Mutating a minibinder against a DUF2490 domain-containing protein

A tryptophan near the end of the target chain is the most distinctive residue of this binding site. It lies on a surface of beta strands, among leucines, an isoleucine, a phenylalanine and a few polar side chains. The target is a DUF2490 domain-containing protein from Sphingobium nicotianae, and the binder is a helical minibinder of 72 residues.

Target sequence: MALLCVSTRAAAHDEDVELWLGQSLSHRIDGGTSISLDLSERLREARVGGDQYLGRITLTRRIAPGVEIALGASAATNGGIGEIRPEQAIILTRGVLAVRSRLEERMIDGVADTSYRLRERLALNLPLDARARWVLIASGEAFFALNRTRPSDVTGFNTLRTQLGVRHAFTPALSLTALYQRQQAVRPGRADSVAHIPLLSIGWTL

Starting binder sequence: FSEEVQEVIETYLRYAADVLSGRATPEAEAELMERTRRAARHAAERGDLDEVLLSLAFLIFTPFLGRMADLS

Co-folded model of the target and the binder:
């Protein structure tokens, strides 16, 4: 979908530029279990919906080498419309590669039925130095709507998010991530929307 | 880190805790911003890239905390 839209430039994409600022706090509860809190401020023009705020809490457990499961919930507000999302994921990690499959149950203000969304992410975290103080980050994430609850919904694959950038660890407990993120979404009867998103995130590990 | 940057980190975390508990003030935000600007300047004079980058990040993220405080 996204590749076809890019290769057929005759249909003008609806493009915008955003800035996302993130903060992440994580804590290891025991040898295989951690808890994290993630906050995101997403600065967007009023034309495309205005600023968005999201908070997420996640409990993650390693169940085998390279295999984790995660349970969490997020809350978001966008233009005064609220949303709460319980979330479940499995994360598979081998070397510098990770795959995450996440299922979300989106409870959106003013929408009677729950919207179900599957997210499939492939990520590369490549250390650029021996101590991994600098890590190259590249990722792609596909979003799939599993049902339709609003007239604007497009079922099936409808969004591709790609990222490229670096993370710098100042200490084992404190890092900064800087990414370019591109998000392309299919809309019913309209040109795709494309957002170009510089993203900064500060990370704390306690 | 230098003592000055350590104090910025601690003050930032204290301000974040105050935001979460509803005790954040614009005066505390302004003080943190000023302390962070000084830390950035001094780090640049010493050529300490890590402290410059971290200080600049805090100059970006401190107003984010202030906007969160305004949501309550």
């Amino acid at each position: 979908m996204a590749l076809l839209c890019v290769s057929t430039r005759a249909a003008a994409h609806d493009e915008d530029v955003e800035l996302w600022l993130g903060q992440s706090l994580s804590h290891r509860i025991d040898g295989g279990t951690s808890i994290s809190l993630d906050l995101s401020e997403r600065l967007r023009e009023a034309r495309v919906g205005g600023d968005q705020y999201l908070g997420r809490i996640t409990l993650t457990r390693r169940i085998a080498p390279g295999v984790e499961i995660a349970l969490g919930a997020s809350a978001a507000t966008n233009g005064g419309i609220g949303e709460i999302r319980p979330e479940q994921a499995i994360i598979l990690t081998r070397g510098v590669l990770a795959v995450r499959s996440r299922l979300e149950e989106r409870m959106i203000d003013g929408v009677a039925d729950t919207s179900y969304r599957l997210r499939e992410r492939l990520a590369l975290n490549l250390p650029l130095d021996a101590r991994a103080r600098w890590v190259l980050i590249a990722s792609g994430e596909a979003f799939f709507a599993l049902n339709r609850t609003r007239p604007s919904d497009v079922t099936g694959f409808n969004t591709l998010r790609t990222q490229l950038g670096v993370r710098h660890a100042f200490t084992p407990a404190l890092s900064l991530t800087a990414l370019y993120q591109r998000q392309q979404a299919v809309r019913p009867g309209r040109a795709d929307s494309v957002a170009h998103i510089p993203l900064l995130s500060i990370g704390w590990t306690l | 880190f230098s003592e000055e940057v350590q104090e910025v980190i601690e003050t930032y975390l204290r301000y974040a805790a105050d935001v979460l508990s509803g005790r954040a003030t614009p005066e505390a935000e302004a003080e943190l911003m000023e302390r962070t600007r000084r830390a950035a300047r001094h780090a640049a004079e010493r050529g300490d890239l890590d402290e410059v980058l971290l200080s600049l990040a805090f100059l970006i993220f401190t107003p984010f905390l202030g906007r969160m405080a305004d949501l309550s």

All structures and binding effects described here are computed predictions, and none has been measured.

At the start, binder helix 1 brings I9, Y12 and L13 against that tryptophan, target W204. Binder helix 3 runs across the strands, from target H168 and F170 at one end to target L39 and E41 at the other. Each trial mutates the parent sequence, meaning the best design so far, and is compared with it.

Trial 1 makes L54F in helix 3. With this mutation, predicted binding comes out far weaker than for the parent sequence. Binder L54 rests against target F170 and L174, whereas the phenylalanine variant cannot be placed reliably on the target. Both side chains are hydrophobic, so the likely difficulty is shape: a broad, rigid ring may not fit where leucine does. The parent sequence is kept.

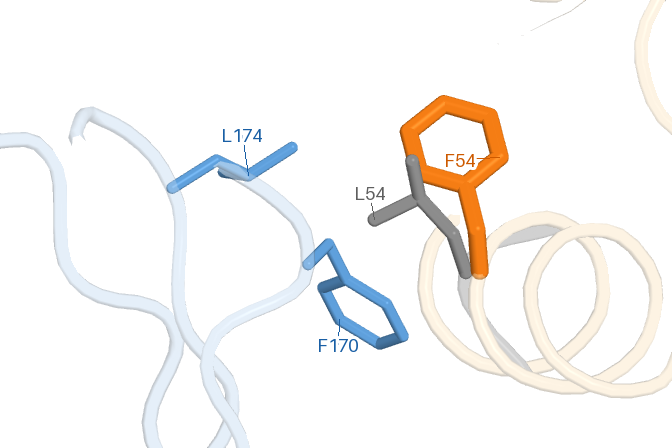
Binder mutation L54F, with the old side chain in gray, the new one in orange, and target F170 and L174 in blue. In every panel, a dashed line is a polar contact in that particular model; the description keeps to bonds found in a majority of the models.

Trial 2 makes L54S. If you put serine here, predicted binding to the target goes down sharply. Again the binder has no dependable placement. Serine is small and polar, and probably cannot cover target F170 and L174 as leucine does. Read alongside the phenylalanine result, this suggests that the position needs both hydrophobic character and a suitable size. Leucine stays.

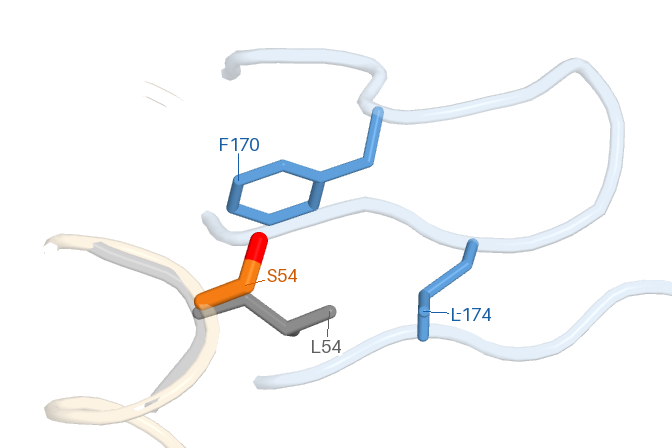
Binder mutation L54S, overlaid on the earlier design's pose, beside target F170 and L174.

Trial 3 combines L54F with M68I, farther along helix 3. The sequence containing both is predicted to bind the target much more loosely. In the parent sequence, binder L54 meets target F170 and L174, and binder M68 meets target L39; the variant's position is too uncertain to assign new contacts. Since L54F alone already causes a large decline, this says little about isoleucine at position 68. Neither mutation is kept.

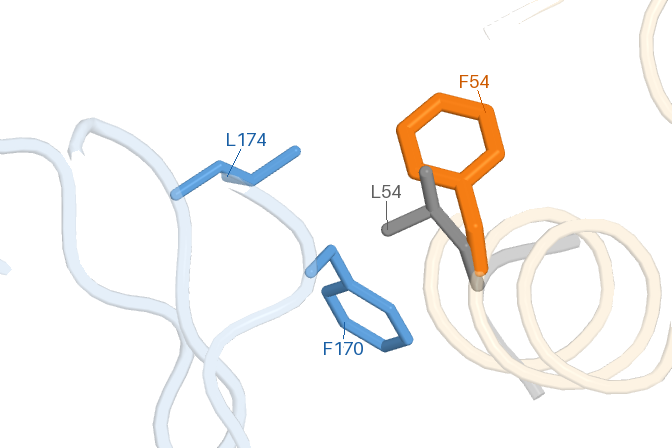
Binder mutation L54F in trial 3, shown with target F170 and L174.

Trial 4 makes Y12L in helix 1. Predicted affinity shows a large decline from the parent sequence. Binder Y12 does two jobs, lying against target W204 and forming a hydrogen bond to target Q23. Leucine has neither an aromatic ring nor a hydroxyl, and the variant settles into no trustworthy binding mode. Either missing feature could matter, and this mutation does not separate them. Tyrosine is retained.

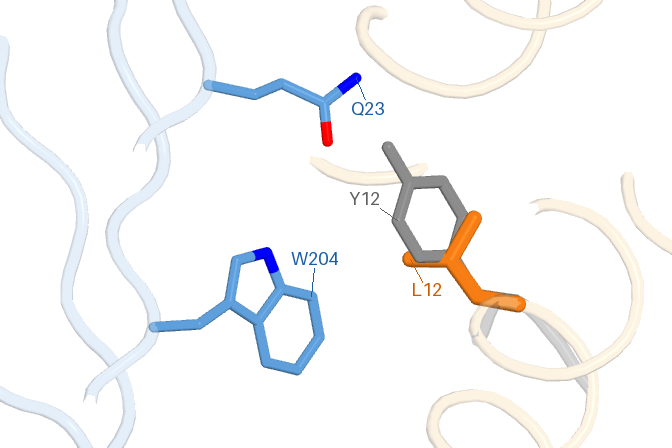
Binder mutation Y12L, overlaid on the earlier design's pose, beside target Q23 and W204.

Trial 5 makes F64T in helix 3. With threonine here, computed binding comes out stronger than for the parent sequence. The old phenylalanine lies against target L21, Q23 and E41, while threonine touches only E41 and forms a hydrogen bond to it. A glutamate's charged end prefers polar partners, so a hydroxyl plausibly suits this spot better than a nonpolar ring, even though it reaches less of the target. F64T joins the parent sequence.

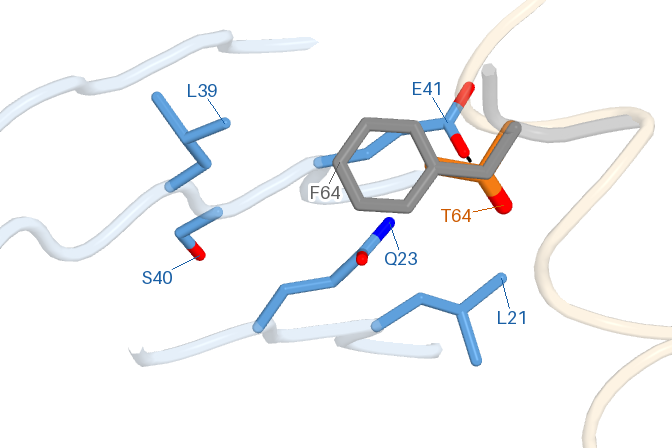
Binder mutation F64T among target L21, Q23, L39, S40 and E41.

Trial 6 makes L71Y, near the end of helix 3. If you make this mutation, predicted binding stays about where it was. Leucine and tyrosine both lean on target Y53, and the added ring and hydroxyl find no new partner. This contact appears to accept either side chain. The parent sequence keeps its leucine.

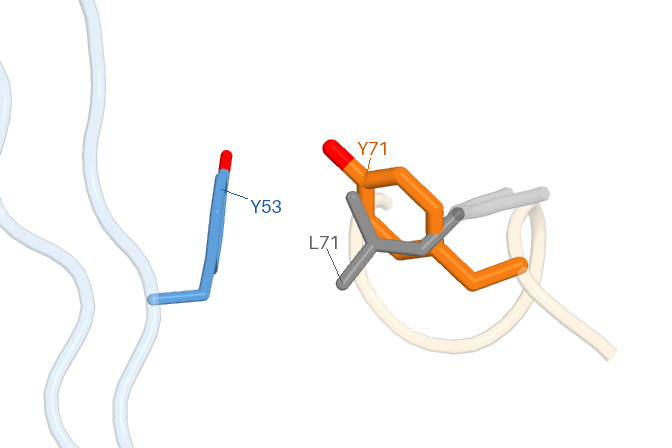
Binder mutation L71Y next to target Y53.

Trial 7 pairs Y12W in helix 1 with L53D in helix 3. The sequence containing them is expected to bind far more loosely, and it yields no reliable bound arrangement. Tryptophan lacks the hydroxyl that tyrosine can offer target Q23. Aspartate puts a charge where binder L53 lies against the nonpolar target residues F170 and L176, and burying an unpaired charge is generally costly. Either mutation or both could be responsible, and both are discarded.

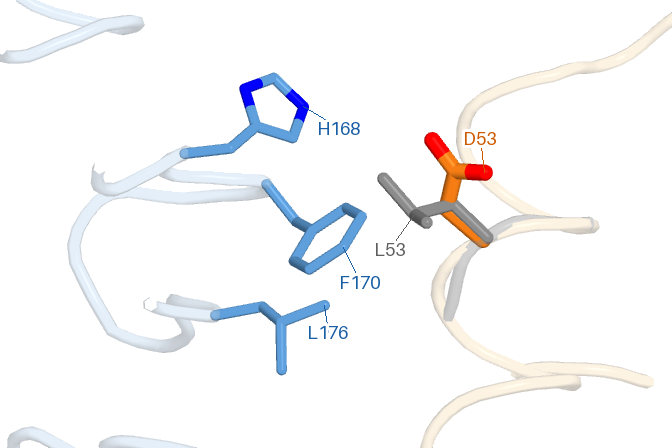
Binder mutation L53D, overlaid on the earlier design's pose, with target H168, F170 and L176.

Trial 8 makes F61A in the middle of helix 3. Modelled affinity falls far below that of the parent sequence. The ring of binder F61 spans target L21, G22 and Q23 on one strand and L200, S201 and I202 on another. Glycine has no side chain, so target G22 probably leaves a hollow for the ring. Alanine only grazes target I202, and a new contact between binder A57 and that same isoleucine evidently does not compensate. Phenylalanine stays.

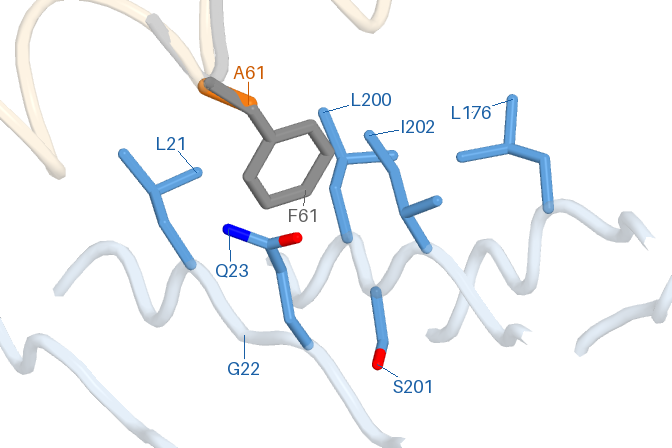
Binder mutation F61A with target L21, G22, Q23, L176, L200, S201 and I202.

Trial 9 makes F58V and I60L, both in helix 3. With this pair, predicted binding comes out much weaker than for the parent sequence. Binder F58 reaches target I202 and W204, but the shorter valine makes no lasting contact. At binder position 60, leucine keeps the contact with target L21 and adds target L200. Losing the ring looks the likelier cause, although neither mutation is tested alone. The parent sequence is unchanged.

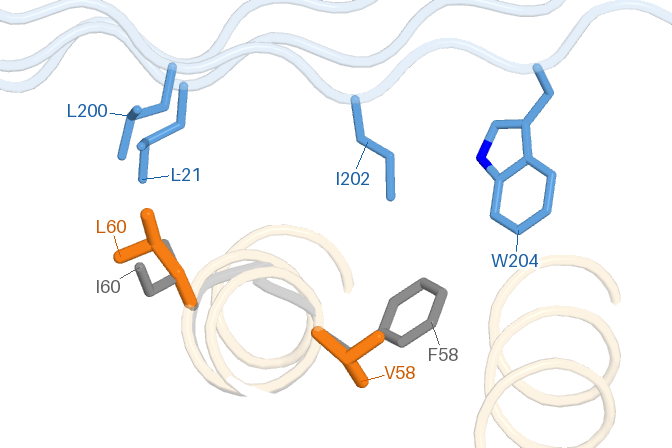
Binder mutations F58V and I60L with target L21, L200, I202 and W204.

Trial 10 makes L54M and T64S in helix 3. If you make both, predicted binding to the target goes up. Methionine keeps leucine's contacts with target F170 and L174, consistent with a position that accepts a flexible, medium-sized hydrophobic side chain. Serine keeps the hydrogen bond to target E41 while giving up threonine's additional packing against it. No new contact explains the gain, and it cannot be assigned to either mutation. Both enter the parent sequence.

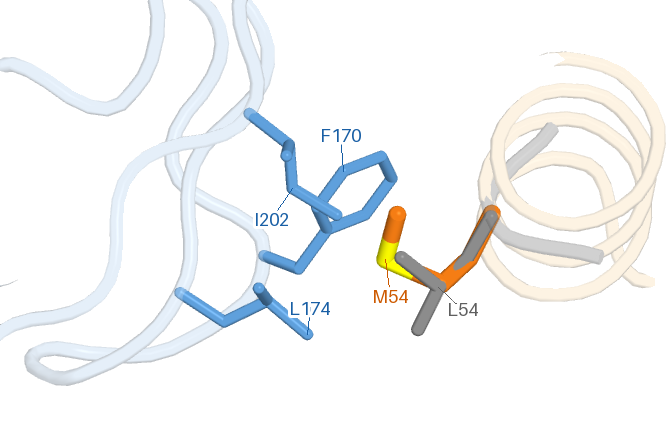
Binder mutation L54M beside target F170, L174 and I202.

Trial 11 combines Y12A in helix 1 with L71M in helix 3. The resulting sequence is predicted to bind much more loosely. Alanine loses tyrosine's hold on target Q23 and W204, while methionine still meets target Y53. Elsewhere, binder L20 gains contact with target L37, binder F61 gains contact with target L176 and a backbone hydrogen bond with target Q23, and binder I60 loses target L200. Given trial 4, the missing tyrosine is the main suspect, though this pair does not isolate it. Neither mutation is carried forward.

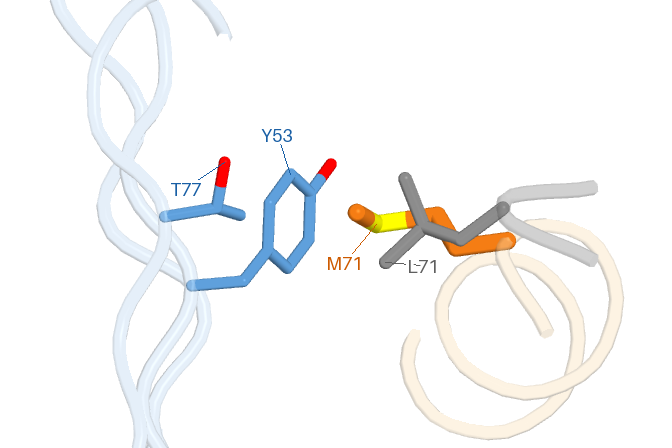
Binder mutation L71M near target Y53 and T77.

Trial 12 makes S64M in helix 3. With methionine here, computed binding comes out weaker than for the parent sequence. The longer side chain spreads over target L21, Q23, L39, S40 and E41, but the hydrogen bond to E41 disappears, as does the contact between binder I60 and target L200. As in trial 5, a small hydroxyl side chain seems to be worth more at this position than broad nonpolar coverage. Serine stays.

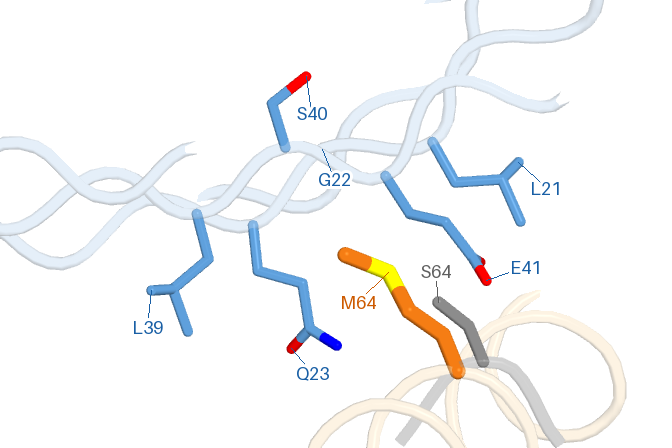
Binder mutation S64M among target L21, G22, Q23, L39, S40 and E41.

Trial 13 makes F1M in the binder's opening loop and M54L, which restores leucine in helix 3. Predicted affinity improves over the parent sequence. Binder F1 rests on target F170 and T171, which methionine only brushes, and position 54 keeps target F170 and L174. Binder I9 gains contact with target L174, while binder I60 loses target L200. The new I9 contact may help, but the contacts give no clear explanation, and neither mutation can be credited alone. Both are carried forward.

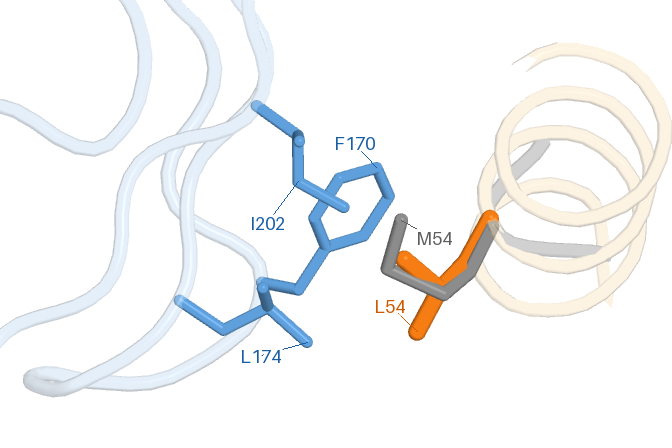
Binder mutation M54L beside target F170, L174 and I202.

Trial 14 pairs I9V in helix 1 with L65R in helix 3. If you make these mutations, predicted binding drops steeply. Valine, one carbon smaller than isoleucine, keeps target W204 but loses L174. Binder L65 sits against target Q23, whereas arginine only skims target Q23 and L39, and binder M68 gains contact with target E41. Thinner packing at position 9, a poorly accommodated charge at position 65, or both could account for the decline. The pair is dropped.

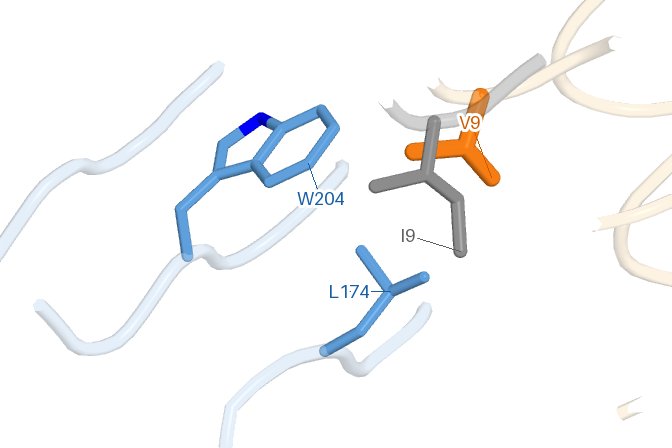
Binder mutation I9V with target L174 and W204.

Trial 15 makes R67Y in helix 3. The sequence containing it is expected to bind the target far more loosely. Binder R67 forms a salt bridge with target E41, and the uncharged tyrosine lies against target Y53 instead. Binder L65 also loses target Q23, and binder M68 loses target L39. The charge pair probably helps hold this end of the helix in place, which an aromatic contact does not seem to do. Arginine stays.

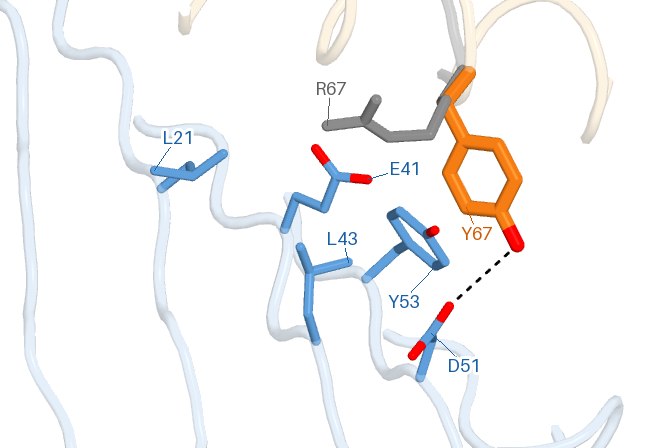
Binder mutation R67Y with target L21, E41, L43, D51 and Y53.

The best design overall is the one from trial 13. It differs from the start only by F1M and F64S, since position 54 returns to leucine. It is predicted to bind far better than the starting design, and its interface is modelled with confidence.

Final binder sequence: MSEEVQEVIETYLRYAADVLSGRATPEAEAELMERTRRAARHAAERGDLDEVLLSLAFLIFTPSLGRMADLS

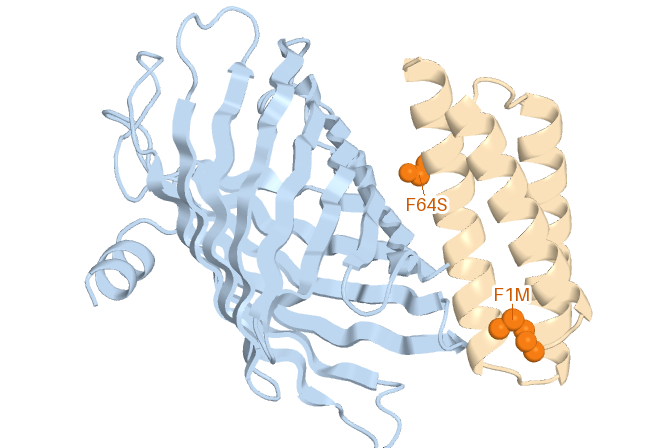
The whole final complex, with the target in pale blue, the binder in pale orange, and side chains that differ from the start as orange spheres.

The predictions favor a binder that covers the target's nonpolar strands with well-fitted side chains. Binder F61 lies over target G22 and its neighbors, and binder Y12 links target W204 and Q23; alanine at the first or leucine at the second is very costly. Binder position 54 suits leucine or methionine against target F170 and L174, with phenylalanine and serine both to be avoided. Evidence from paired mutations also favors keeping binder I9 and F58 at full size and keeping charge away from binder L53 and L65. Binder position 71 is more forgiving, accepting leucine or tyrosine.

Around target E41, the predictions favor polar partners: serine or threonine at binder position 64 for a hydrogen bond, and arginine at position 67 for a salt bridge. Bulky uncharged replacements are best avoided at these two positions, even when they touch more of the target.